Edits to a minibinder against a Bacteroidales transcriptional regulator

The starting design was an 82-residue minibinder that laid a β-sheet and its adjoining loops against a largely helical target, an anaerobic benzoate catabolism transcriptional regulator from Bacteroidales (possibly one domain of it). All structures and outcomes described here were computed, and none was measured in an assay.

Target: MWREMSNPAILVEIGKRLKEYRIRNDMTQKDVAEHAGVGIDTVLRVERGDNISTLKLIAILRSLDMLENLDEFIPKPPVSPILYKKLMGKQRYRVRKR

Starting design: MSEEFKEILSNLKEGKVKVFKSDDGDSLGAKVTLDNKVTTYYFLPSNGVYTVAVFKDGEDDSDEIDISEEEFNELVSFVESL

In the middle of the interface, binder Tyr42, Leu44, Ala53 and Phe55 covered a hydrophobic patch formed by target Ile40 and Leu44. Beside them, binder Thr51, Glu64 and Asp66 engaged target Arg48. An acidic binder loop carrying Ser22, Asp24 and Asp26 met target Gly39, Asp41, Thr42, Arg45 and Lys56. Another loop, binder Asp60 to Ser62, ran along target Thr28 to Lys30 and reached target Arg22.

Each trial edited the binder and was compared with the baseline, the best design up to that point.

Trial 1. Pro45Ala was predicted to improve binding and became the baseline. In the binder's third strand, the proline had only grazed target Asp50, and the alanine only grazed target Arg48. The gain appeared next door, where binder Ser46 formed a hydrogen bond to that arginine. Proline restricts the backbone and lacks an amide hydrogen, so removing it probably let the strand settle more favorably.

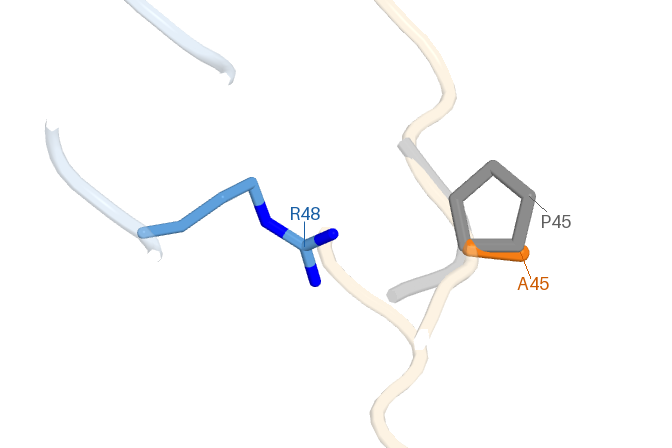
Pro45Ala near target Arg48, with the old side chain gray, the new one orange and target residues blue. In every panel, a dashed line is a polar contact in that particular model; only those that persist from model to model count as bonds in the text.

Trial 2. Asp61Thr with Ser62Gln was predicted to destabilize the complex severely, and the pair was dropped. Thr61 still touched target Thr28 but lost the aspartate's salt bridge to target Arg22 and its hydrogen bond to the target Gln29 backbone. Gln62 bonded to Gln29 through its side chain, but the backbone bond made by serine disappeared. Binder Tyr42 and Ala53 also came away from target Leu44, suggesting that disturbing this loop shifted the sheet.

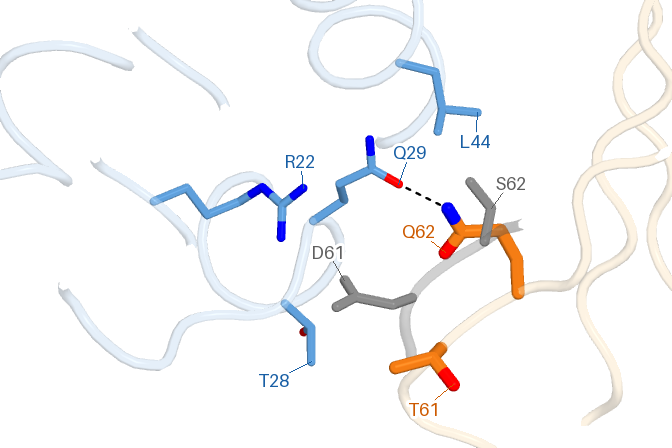
Asp61Thr and Ser62Gln with target Arg22, Thr28, Gln29 and Leu44.

Trial 3. The predicted effect of Asp24Ala with Thr51Val was negative, so the baseline stood. The loop aspartate had hydrogen-bonded to target Gly39, Asp41 and Thr42 and paired with target Lys56, whereas alanine made only glancing contact. In the fourth strand, valine lacked the hydroxyl with which Thr51 had bonded to target Arg48, and binder Ser46 and Val49 lost that arginine too. Either loss of polar contacts could have been responsible.

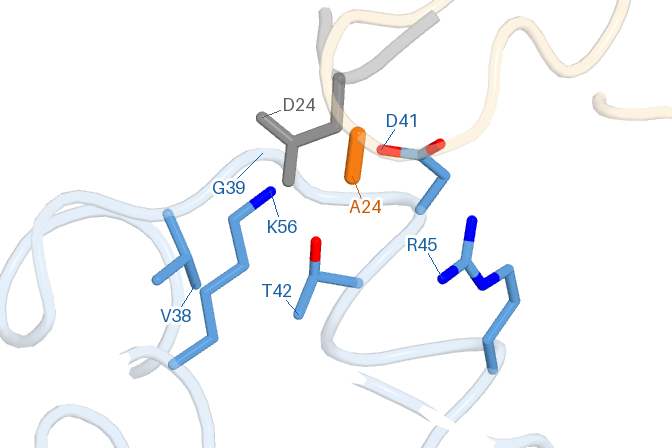
Asp24Ala with target Gly39, Asp41, Thr42 and Lys56.

Trial 4. Leu44Gln with Thr51Glu underperformed in silico and was not kept. Binder Gln44 still lay against target Leu44 and Arg48, but put a polar amide on a hydrophobic surface. Glu51, despite its complementary charge, hardly reached target Arg48, and the threonine's hydrogen bond was gone. Both are plausible costs, and the trial did not separate them.

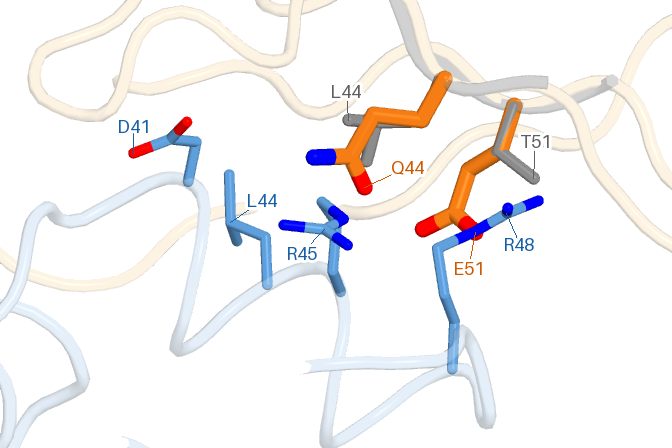
Leu44Gln and Thr51Glu with target Asp41, Leu44, Arg45 and Arg48.

Trial 5. Ser27Thr with Thr40Glu was predicted to stabilize the complex, and both edits were carried forward. The loop serine had been at the fringe of the interface, while threonine rested against target Asp41 and hydrogen-bonded to it and to target Arg45. In the third strand, Thr40 had made no steady contact, while glutamate reached target Lys30 and took over the salt bridge from binder Asp60. Asp60 in turn gained a backbone bond to target Gln29. Either edit may have supplied the benefit.

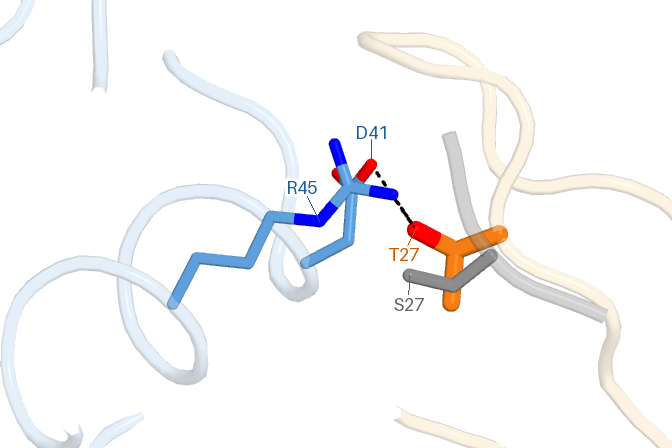
Ser27Thr with target Asp41 and Arg45.

Trial 6. Ala45Pro, restoring the original residue, was predicted to impair binding, and alanine stayed. Neither side chain did more than brush target Arg48, but binder Ser46 lost its hydrogen bond to that residue. This mirrored the first trial and supported an indirect effect through the strand's backbone.

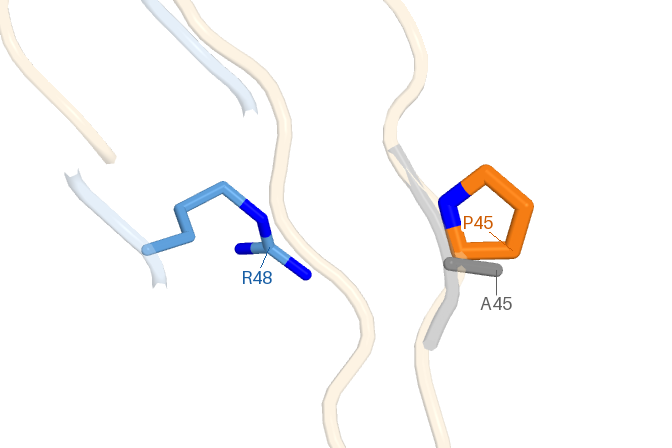
Ala45Pro beside target Arg48.

Trial 7. Ser22Gly with Tyr42Trp outperformed the baseline in silico and replaced it. The larger indole kept the tyrosine's contacts with target Ile40 and Leu44 and extended to target Asp41. Glycine gave up the serine's hydrogen bond to Asp41, and the loop rearranged: binder Asp23 took over from Asp24 at target Gly39, leaving Asp24 paired with target Arg45. Broader aromatic coverage and a more pliable loop could each have helped.

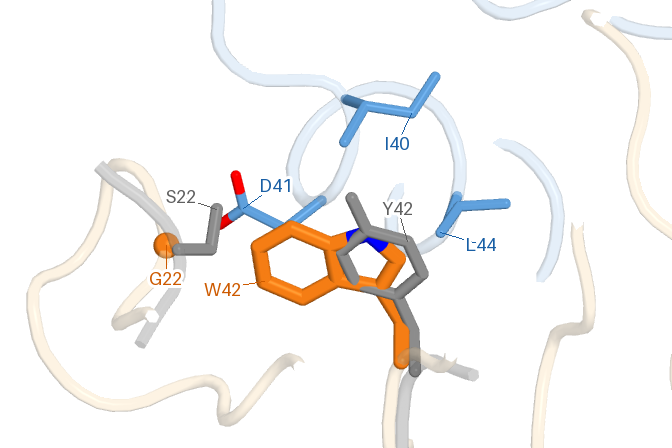
Tyr42Trp and Ser22Gly with target Ile40, Asp41 and Leu44.

Trial 8. Ala45Gly made no appreciable difference to predicted binding, and the baseline was retained. Like alanine, glycine had little contact with target Arg48. Binder Asp23 lost bonds to target Gly39 and Asp41, while binder Leu28 moved against Asp41. The alanine methyl seemed dispensable, so the earlier gain at this position probably came from removing proline.

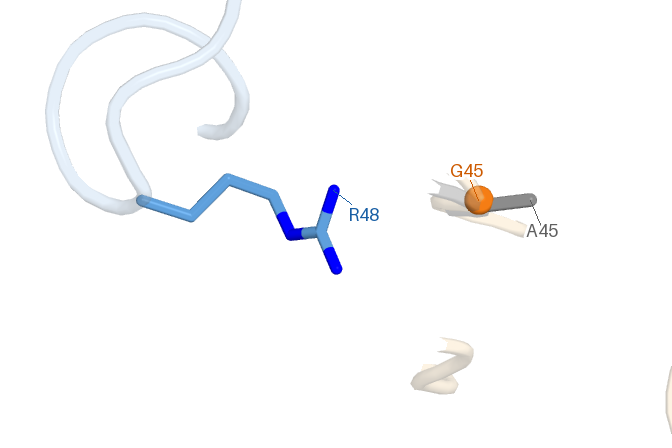
Ala45Gly beside target Arg48.

Trial 9. With Asp24Gln, the predicted effect was neutral, and the edit was not adopted. Glutamine gave up the salt bridge to target Arg45 but also removed a negative charge close to target Asp41. It hydrogen-bonded to target Asp41 and Thr42 and lay against target Arg45 and Ile52. Binder Thr27 also recovered bonds to Asp41 and Arg45 that had lapsed in the baseline. Gains and losses apparently balanced.

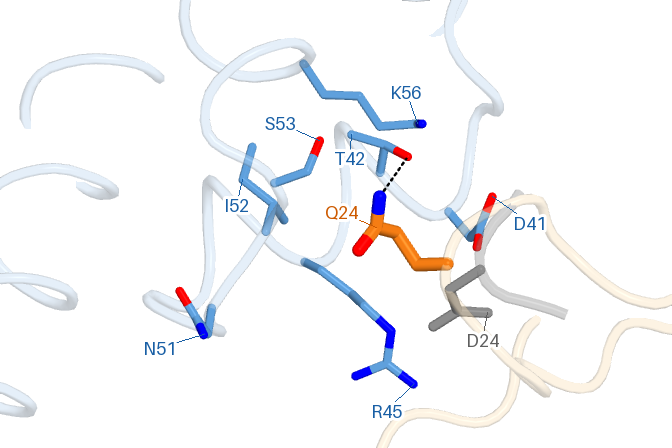
Asp24Gln with target Asp41, Thr42, Arg45 and Ile52.

Trial 10. Ala53Val with Glu59Lys was predicted to destabilize the complex and was discarded. In the fourth strand, valine touched target Leu44 as alanine had. In the loop, Glu59 had been marginally in contact with target Lys30, and lysine found no steady partner. Binder Asp60 lost its backbone bonds to target Gln29 and Lys30, and binder Asp61 lost target Arg22. Crowding by valine or repulsion between the lysines may have displaced the loop.

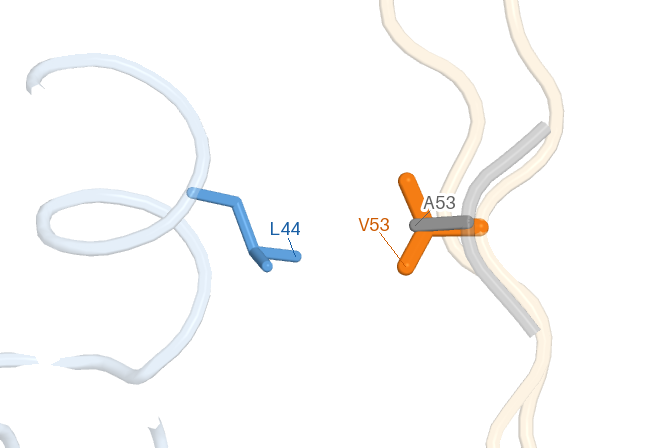
Ala53Val against target Leu44.

Trial 11. Glu59Trp with Asp60Ser performed about as well as the baseline in silico, and neither edit was kept. Tryptophan, like glutamate, only skimmed target Lys30. Ser60 preserved the backbone pairing with target Gln29 and Lys30 and added a backbone bond to target Thr28. Position 60 thus seemed to work mainly through its main chain.

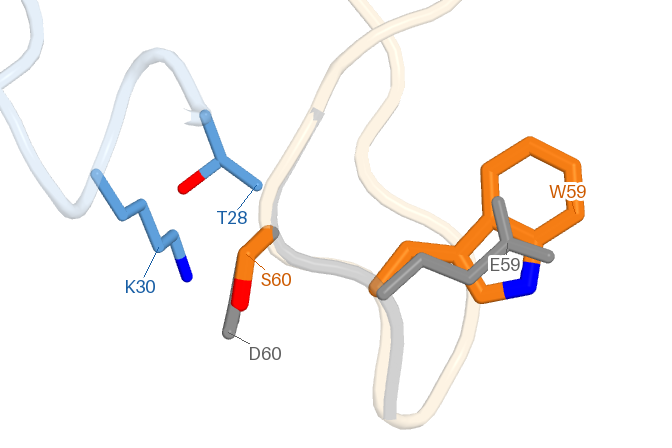
Asp60Ser and Glu59Trp with target Thr28 and Lys30.

Trial 12. Asp23Glu with Phe55Ser had a strongly negative predicted effect and was rejected. Glu23 kept most of the aspartate's contacts, including the salt bridge to target Lys56, but lost target Thr42. Phe55, in the fourth strand, had covered target Lys30, Ile40 and Leu44, a surface that serine was too small and polar to span. The salt bridge from binder Glu40 to target Lys30 vanished, as did the contact between binder Leu44 and target Leu44.

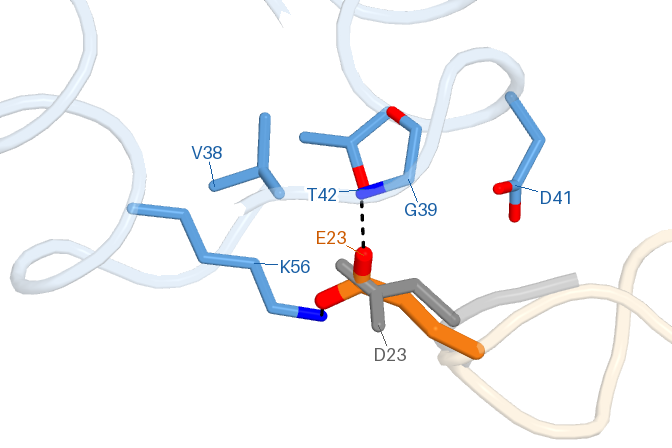
Asp23Glu with target Val38, Gly39, Asp41, Thr42 and Lys56.

Trial 13. Asp23Glu alone left predicted binding essentially unchanged, so aspartate remained. The longer side chain reproduced the contacts with target Gly39, Asp41, Thr42 and Lys56 and also touched target Val38. Since this edit was tolerated, the large loss in the preceding trial most likely came from Phe55Ser.

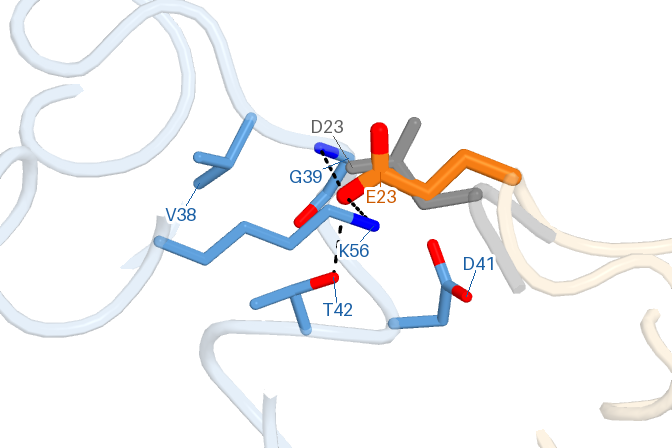
Asp23Glu on its own, with target Val38, Gly39, Asp41, Thr42 and Lys56.

Trial 14. Asp23Ser with Glu64Ala was roughly level with the baseline in silico and was not taken forward. Serine lost target Gly39, Thr42 and Lys56, but replaced the like-charge approach to target Asp41 with a hydrogen bond, which may have compensated. Glu64, in the fifth strand, was by now only loosely near target Leu44 and Arg48, so alanine had little contact to lose.

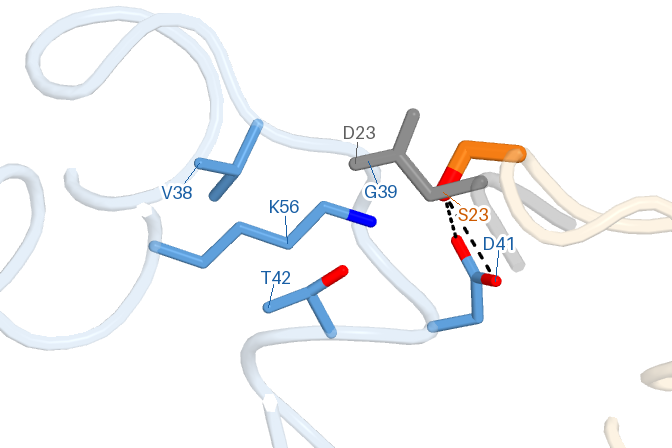
Asp23Ser with target Gly39, Asp41, Thr42 and Lys56.

Trial 15. For Leu44Ile with Asp61Glu, predicted stability hardly moved, and the baseline held. Isoleucine maintained contact with target Leu44 and Arg48 and also reached target Arg45. Glutamate kept the salt bridge to target Arg22 and the bond to the target Gln29 backbone, while leaning on Gln29 instead of Thr28. Each edit conserved the chemistry of its position, which probably explains the tolerance.

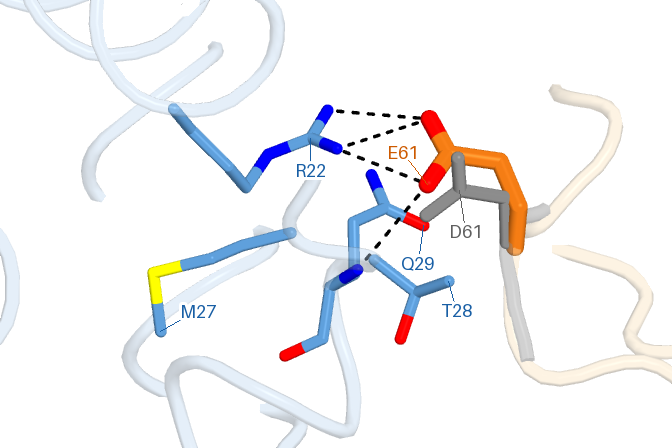
Asp61Glu with target Arg22, Met27, Thr28 and Gln29.

Trial 16. Ser62Leu was predicted to impair binding sharply, and serine was retained. Leucine sat against target Gln29 but made neither the side-chain nor the backbone hydrogen bond that serine had. Farther away, binder Glu40 lost target Lys30 and binder Ala53 lost target Leu44. As in the trial containing Ser62Gln, a larger residue here accompanied a loosened hydrophobic center, suggesting that the small serine helped seat the sheet.

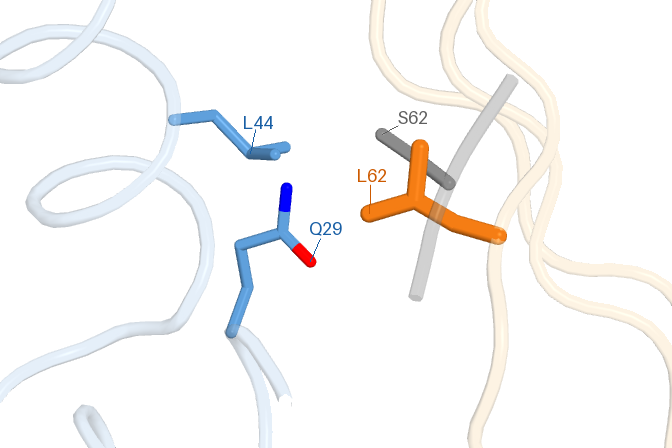
Ser62Leu with target Gln29 and Leu44.

Trial 17. Asn47Ile with Asp61Gln underperformed in silico and was set aside. The loop asparagine had only brushed target Pro8 and Val12, and isoleucine made no lasting contact. Neutral Gln61 lost the salt bridge to target Arg22 and drew away from target Thr28 and Gln29. Given the earlier tolerance of glutamate, the missing charge was the likelier cause, though it was not tested alone.

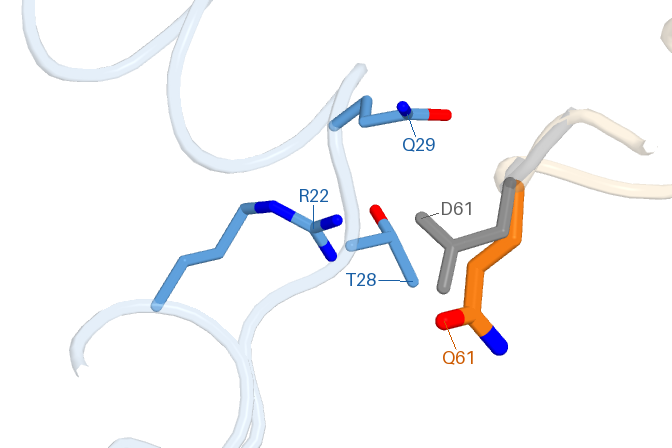
Asp61Gln with target Arg22, Thr28 and Gln29.

The best design overall was the one from trial 7, carrying Ser22Gly, Ser27Thr, Thr40Glu, Tyr42Trp and Pro45Ala. It far outperformed the starting design in silico, and its interface was predicted with confidence.

Final design: MSEEFKEILSNLKEGKVKVFKGDDGDTLGAKVTLDNKVTEYWFLASNGVYTVAVFKDGEDDSDEIDISEEEFNELVSFVESL

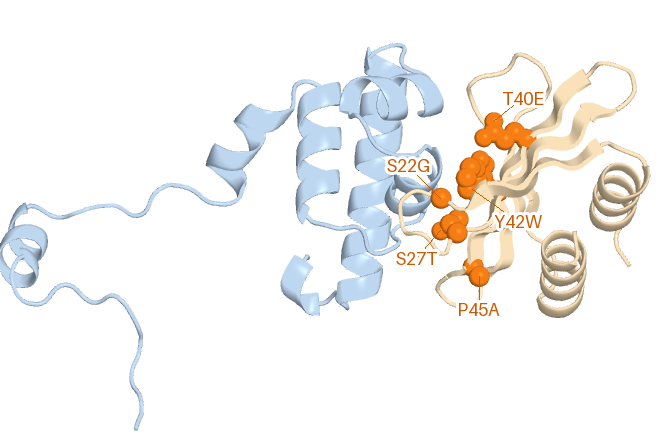
The whole final complex, with the target pale blue, the binder pale orange and side chains that differ from the start as orange spheres.

Against this target, the predictions favor a hydrophobic sheet face over target Ile40 and Leu44, bordered by well-placed polar groups. That face calls for a large aromatic at binder position 42, phenylalanine at 55, leucine or isoleucine at 44 and probably a small residue at 53. Along the target's Thr28 to Lys30 stretch, they favor backbone pairing from binder position 60 and serine at 62, with an acid at 61 for target Arg22. Glutamate at 40 suits target Lys30, although it arrived together with Thr27. Target Arg48 appears best served by hydrogen bonds from binder Ser46, Thr51 and the Val49 backbone, with alanine or glycine at 45.

Binder positions 23 and 24 look more forgiving, accepting acidic or neutral polar side chains where target Asp41 lies among positive charges. The predictions argue most clearly against proline at 45, bulk at 62 and loss of the aromatic at 55. On evidence from paired edits, they also disfavor removing the charge at 61 or the hydroxyl at 51.